How does a binder grip a surface where helices, strands and loops meet, mixing greasy side chains with charges and exposed backbone? Any polar group it covers loses water and needs a new partner. That is the problem posed by this site on a bacterial pyridoxamine 5'-phosphate oxidase N-terminal domain-containing protein.

Target: MFGLARSGVLATHGEHGFPHLVPIVFGVVDDDTIVTAVDHKPKTSSNLVRLKNIARNPLVSVLVNDYHEDWSTLWWARADGIATVTNQIEERLAASLVHRYEDYSNTPPVGPWITIRVERWSGWSADTARLHVREDPA

Starting nanobody: QVQLQESGGGLVQAGGSLRLSCAASGSISSAYQTTWYRQAPGKQREWVATMLDDDEAFYASSVEGRFTLSRDNAKNTVYLQMNSLKPEDTAVYYCNLVDYRNQYWGQGTQVTVSS

All structures and outcomes here come from a model, so they are plausible predictions that no experiment has checked. Numbering is sequential along each chain and follows no antibody scheme. Mutations are always in the binder, and each mutant is compared with the parent, the best design so far.

Binder Leu52, in CDR2, rests against target Val85. What does p.Leu52Glu do?

Result: The predicted effect is negative, and the mutant has no reliable modelled placement. A carboxylate probably makes a poor neighbour for valine.

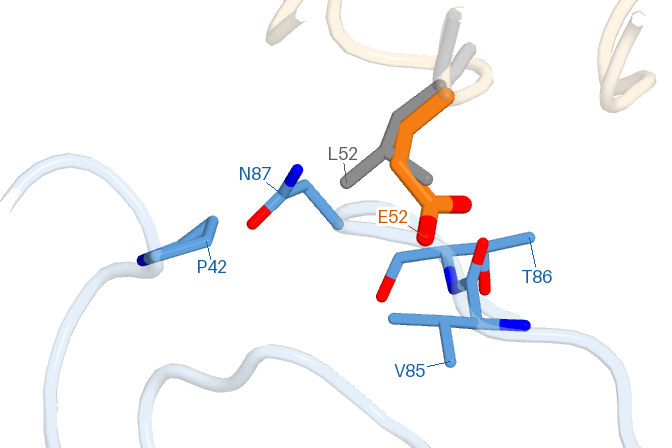
p.Leu52Glu overlaid on the parent's pose, with the old side chain gray, the new one orange, and target Pro42, Val85, Thr86 and Asn87 blue. Here and below, any dashes link polar atoms that lie close in one sampled model; a bond that most other predictions lack is treated as absent in the text.

Binder Tyr32, in CDR1, only grazes target Thr86. How does p.Tyr32Asp fare?

Result: It is predicted to impair binding, leaving the docking uncertain. So faint a contact does not explain this; the ring may support the binder's own loop.

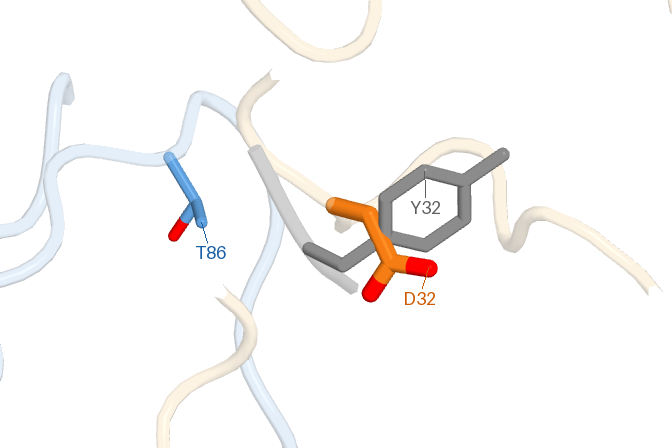
p.Tyr32Asp beside target Thr86.

Binder Thr35, in CDR1, brushes Ala55 on a target helix, while CDR2's Phe58 leans on that same alanine. What follows from p.Thr35Ile + p.Phe58Gly?

Result: The pair is predicted to diminish binding, and no convincing complex emerges. Losing the ring's nonpolar surface is a plausible cause, but either mutation could be responsible.

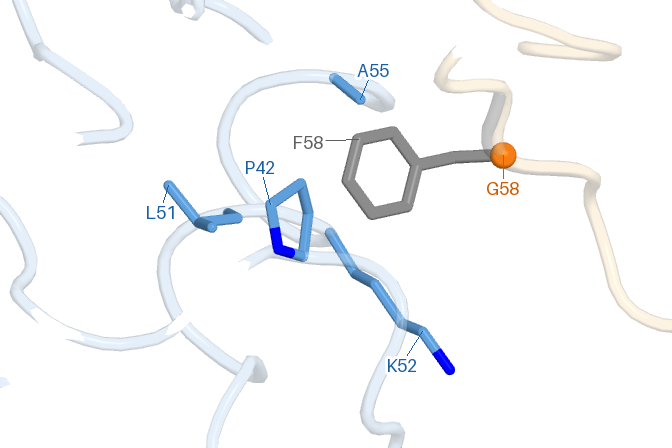
p.Phe58Gly overlaid on the parent's pose, near target Leu51, Lys52 and Ala55.

Binder Asp53, in CDR2, touches target Thr86 and Gln88 and hydrogen-bonds to the target backbone at Asn87 and Gln88. What about p.Asp53Tyr?

Result: The predicted effect is negative, with no dependable pose. A bulky phenol probably cannot reproduce the short carboxylate's bonds to this loop.

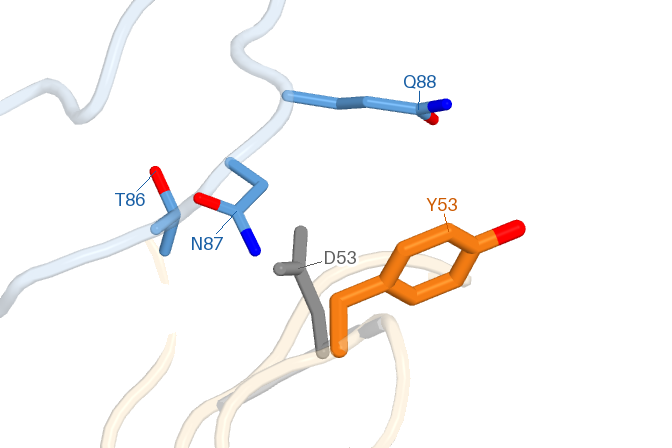
p.Asp53Tyr with target Thr86, Asn87 and Gln88.

Binder Val98, in CDR3, sits on Thr84 of a target strand. What does p.Val98Leu change?

Result: It is predicted to boost binding greatly and becomes the parent. Leucine keeps target Thr84 and also reaches Pro58 and Ile82, suggesting that its extra length covers a hydrophobic patch beyond valine's reach.

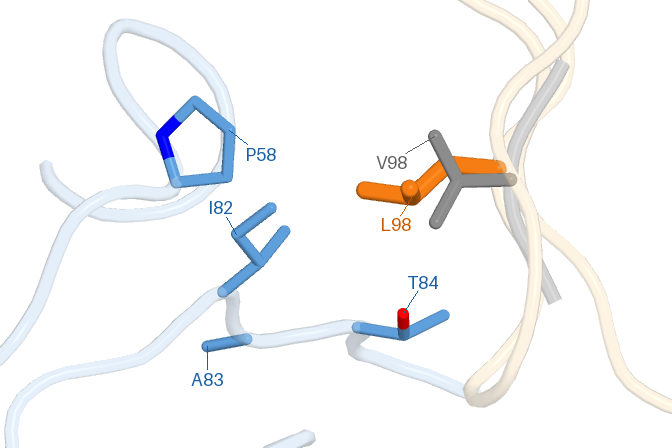
p.Val98Leu among target Pro58, Ile82, Ala83 and Thr84.

In this parent, binder Leu52 still meets target Val85, and binder Asp53 lies along target Thr86 to Gln88, bonding to the backbone. How does p.Leu52Glu + p.Asp53Leu compare?

Result: The predicted effect is strongly negative, and the binder's placement is uncertain. The swap likely mismatches both positions, offering charge to a nonpolar spot and hydrocarbon to polar backbone.

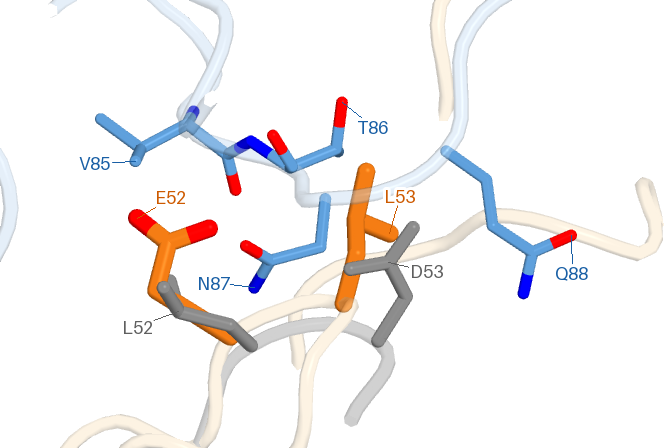
p.Leu52Glu + p.Asp53Leu overlaid on the parent's pose, along target Val85 to Gln88.

What if p.Asp53Gln puts a neutral, polar side chain in place of the aspartate bonded to that target loop?

Result: This is predicted to impair binding severely. Glutamine retains only target Thr86. Binder Ala31 also leaves target Gln88, and binder Asp99 loses a backbone hydrogen bond to target Thr84. Polarity alone seems insufficient without aspartate's length or charge.

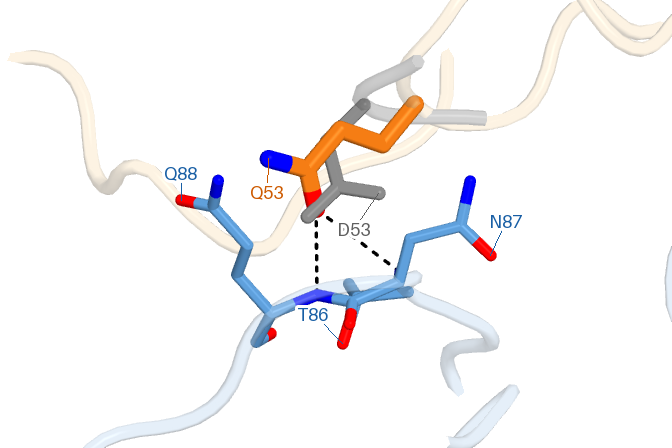
p.Asp53Gln facing target Thr86, Asn87 and Gln88.

Binder Tyr100, in CDR3, lies against target Glu90, Leu93 and Thr115. What happens when p.Tyr100Phe removes its hydroxyl?

Result: The mutation is predicted to diminish binding. Phenylalanine touches the same residues, so the contacts leave the loss unexplained.

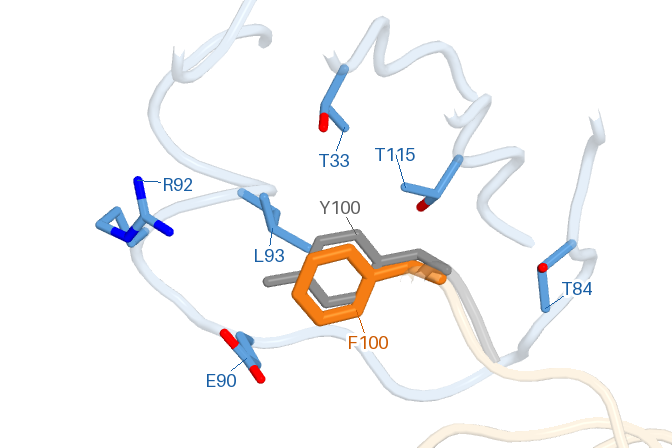
p.Tyr100Phe near target Glu90, Leu93 and Thr115.

Binder Leu52 contacts target Val85, while its CDR2 neighbour Asp54 touches and hydrogen-bonds to target Asn87. What comes of p.Leu52Phe + p.Asp54Phe?

Result: The pair is predicted to improve binding, and both mutations join Leu98 in the parent. Phe52 spans target Leu51, Ala55 and Val85, while Phe54 covers target Val85, Thr86, Asn87 and Pro112. Binder Asp53 loses its bond to the target's Gln88 backbone, and binder Tyr59 its backbone bond to target Lys52. Broader nonpolar burial apparently outweighs these losses, though neither ring can be credited alone.

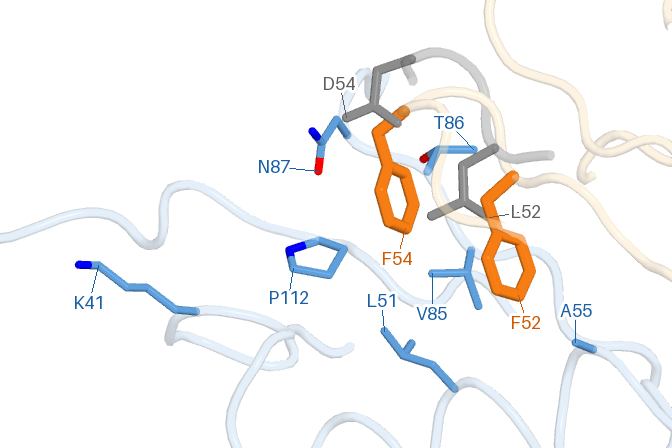
p.Leu52Phe + p.Asp54Phe with target Leu51, Ala55, Val85, Asn87 and Pro112.

Binder Phe52 now bridges the target helix and Val85, and binder Phe58 covers Leu51, Lys52 and Ala55 on that helix. What does p.Phe52Val + p.Phe58Gln do?

Result: It is predicted to diminish binding sharply. Valine meets only target Val85 and Thr86, glutamine merely skims the helix, and binder Phe54 loses its packing along target Val85 to Asn87. The rings may seat CDR2 cooperatively.

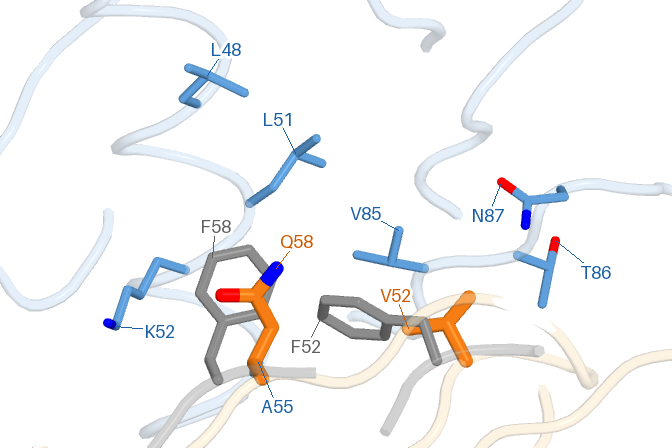
p.Phe52Val + p.Phe58Gln near target Leu51, Lys52, Ala55, Val85 and Thr86.

With binder Phe52 forming that same bridge and binder Tyr100 on target Leu93 and Thr115, how does p.Phe52Pro + p.Tyr100His fare?

Result: The predicted effect is negative. Histidine keeps tyrosine's partners, whereas proline scarcely reaches target Val85. That points toward binder position 52 without isolating it.

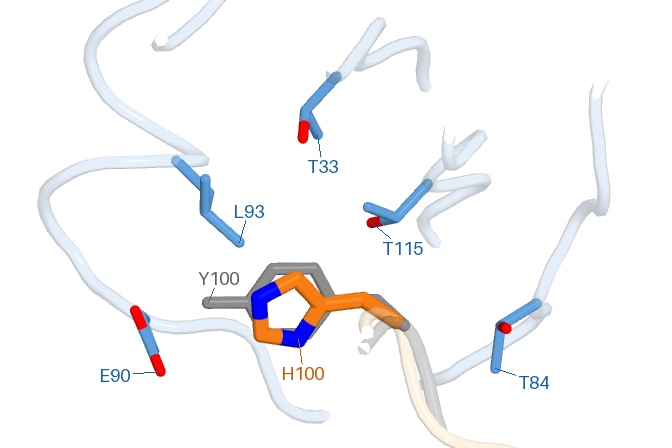
p.Tyr100His beside target Glu90, Leu93 and Thr115.

What if p.Phe52Trp enlarges the ring that touches target Leu51, Ala55 and Val85?

Result: Tryptophan is predicted to impair binding greatly. It keeps those neighbours, so the contacts offer no explanation; perhaps the indole fits awkwardly between helix and strand.

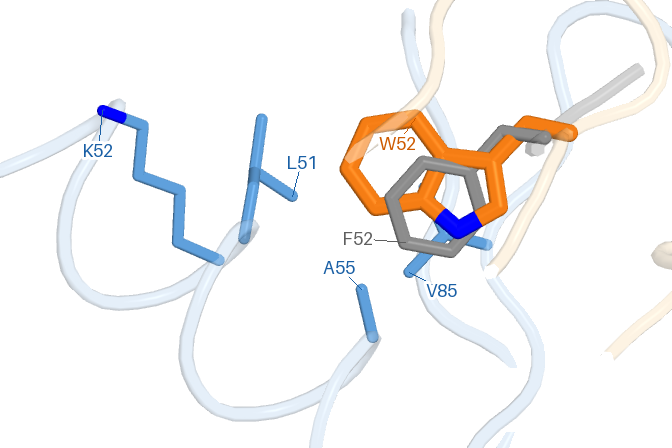
p.Phe52Trp among target Leu51, Lys52, Ala55 and Val85.

Binder Tyr100 touches target Leu93 and Thr115 in this parent, but no longer Glu90. What does p.Tyr100Phe do here?

Result: The predicted effect is about neutral, and the parent stays. The ring trades target Leu93 for Thr33 and Arg117, keeps Thr115, and adds a backbone hydrogen bond to Arg117. Given the earlier loss, the hydroxyl's value seems to depend on the surrounding design.

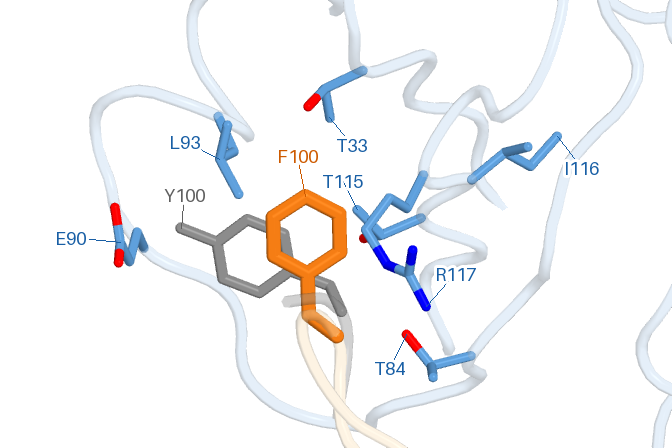
p.Tyr100Phe with target Thr33, Leu93, Thr115 and Arg117.

Binder Ala31, in CDR1, rests on target Thr86. What follows from p.Ala31Ile?

Result: Predicted binding is essentially unchanged, and the mutation is not kept. Isoleucine finds no lasting partner, but binder Asp53 gains a hydrogen bond to target Thr86 and binder Leu98 settles against target Thr84, possibly compensating.

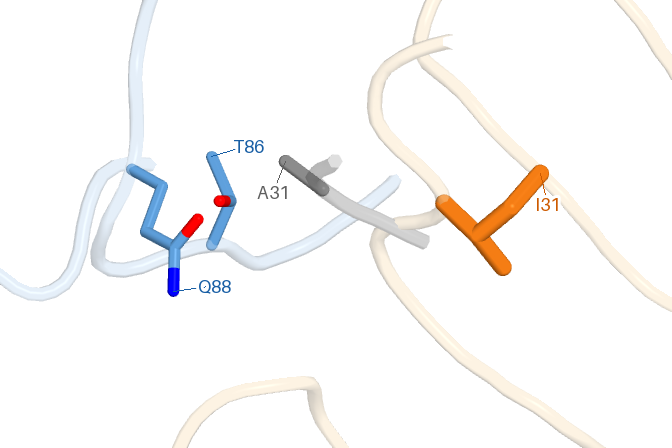
p.Ala31Ile near target Thr86 and Gln88.

Binder Asp55, in CDR2, makes no consistent contact with the target. What does p.Asp55Gly do?

Result: The predicted effect is positive, making this mutant the parent. Glycine has no steady partner either, but binder Glu56 gains a salt bridge to target Lys43, and binder Asp53 now hydrogen-bonds to target Thr86 and touches Gln88. Added backbone freedom or reduced negative charge may let these neighbours settle.

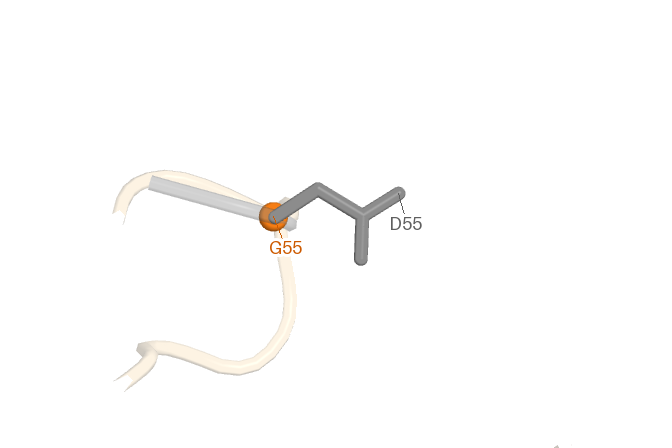
p.Asp55Gly, with no target residue close enough to draw.

Binder Phe52 touches target Leu51, Ala55 and Val85, and binder Phe54 covers target Val85 to Asn87 and Pro112. How does p.Phe52Leu + p.Phe54Met compare?

Result: The predicted effect is strongly negative. Leucine misses target Leu51 and methionine misses target Thr86. Binder Ser30 and Ala31 also release target Gln88, and binder Asp53 loses its bond to target Thr86. Ring shape probably matters beyond hydrophobicity, at one position or both.

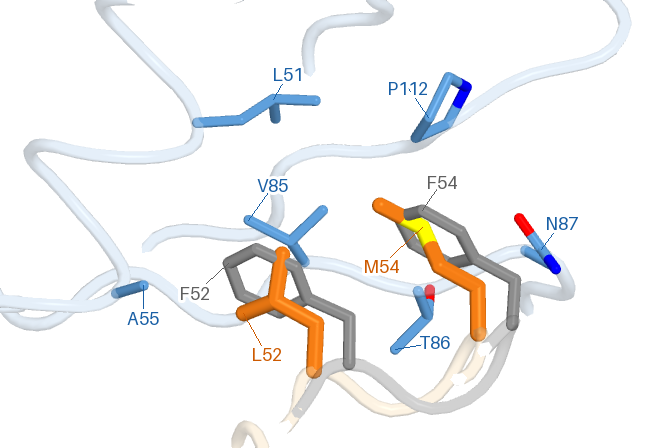
p.Phe52Leu + p.Phe54Met with target Leu51, Ala55, Val85, Thr86 and Pro112.

Binder Phe58 lies across target Leu51, Lys52 and Ala55. What does p.Phe58His change?

Result: It is predicted to impair binding. Histidine keeps target Lys52 and Ala55 but loses Leu51, and the same links to target Gln88 and Thr86 disappear as in the preceding mutant. A smaller, more polar ring likely covers the helix less well.

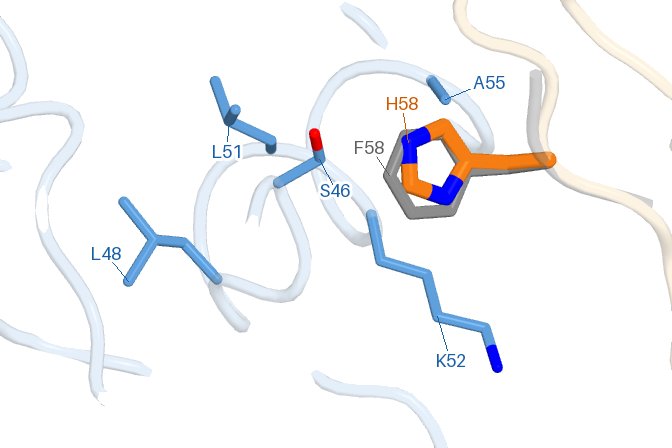
p.Phe58His beside target Leu51, Lys52 and Ala55.

The best design overall carries p.Leu52Phe + p.Asp54Phe + p.Asp55Gly + p.Val98Leu. Together these are predicted to improve binding greatly over the start, with a confidently modelled interface.

Final sequence: QVQLQESGGGLVQAGGSLRLSCAASGSISSAYQTTWYRQAPGKQREWVATMFDFGEAFYASSVEGRFTLSRDNAKNTVYLQMNSLKPEDTAVYYCNLLDYRNQYWGQGTQVTVSS

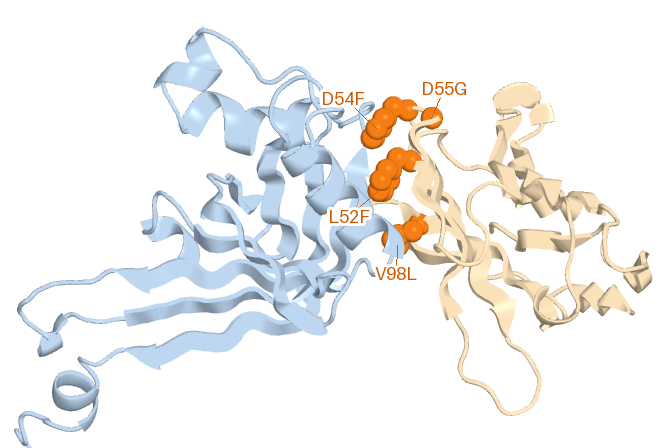
The whole final complex, with the target pale blue, the binder pale orange, and side chains that differ from the start as orange spheres.

The predictions favor closely fitted nonpolar side chains around a short polar anchor. Binder Leu98 covers target Pro58, Ile82 and Thr84. Phenylalanines at binder positions 52 and 54, favored as a pair, reach from the target helix across Val85 to Pro112, while binder Phe58 covers the helix itself. The anchor is binder Asp53, bonded to target Thr86 and the Asn87 backbone, and glycine is preferred to aspartate at nearby binder position 55.

Binder Gln33, Trp47, Thr50 and Arg101 supply further modelled hydrogen bonds, though no mutant tests them, and neither alternative tried improves on binder Tyr100. Within the binder, the predictions argue against an acid at 32 or 52, a smaller side chain or tryptophan in place of Phe52, smaller or more polar residues at 58, and replacing Asp53.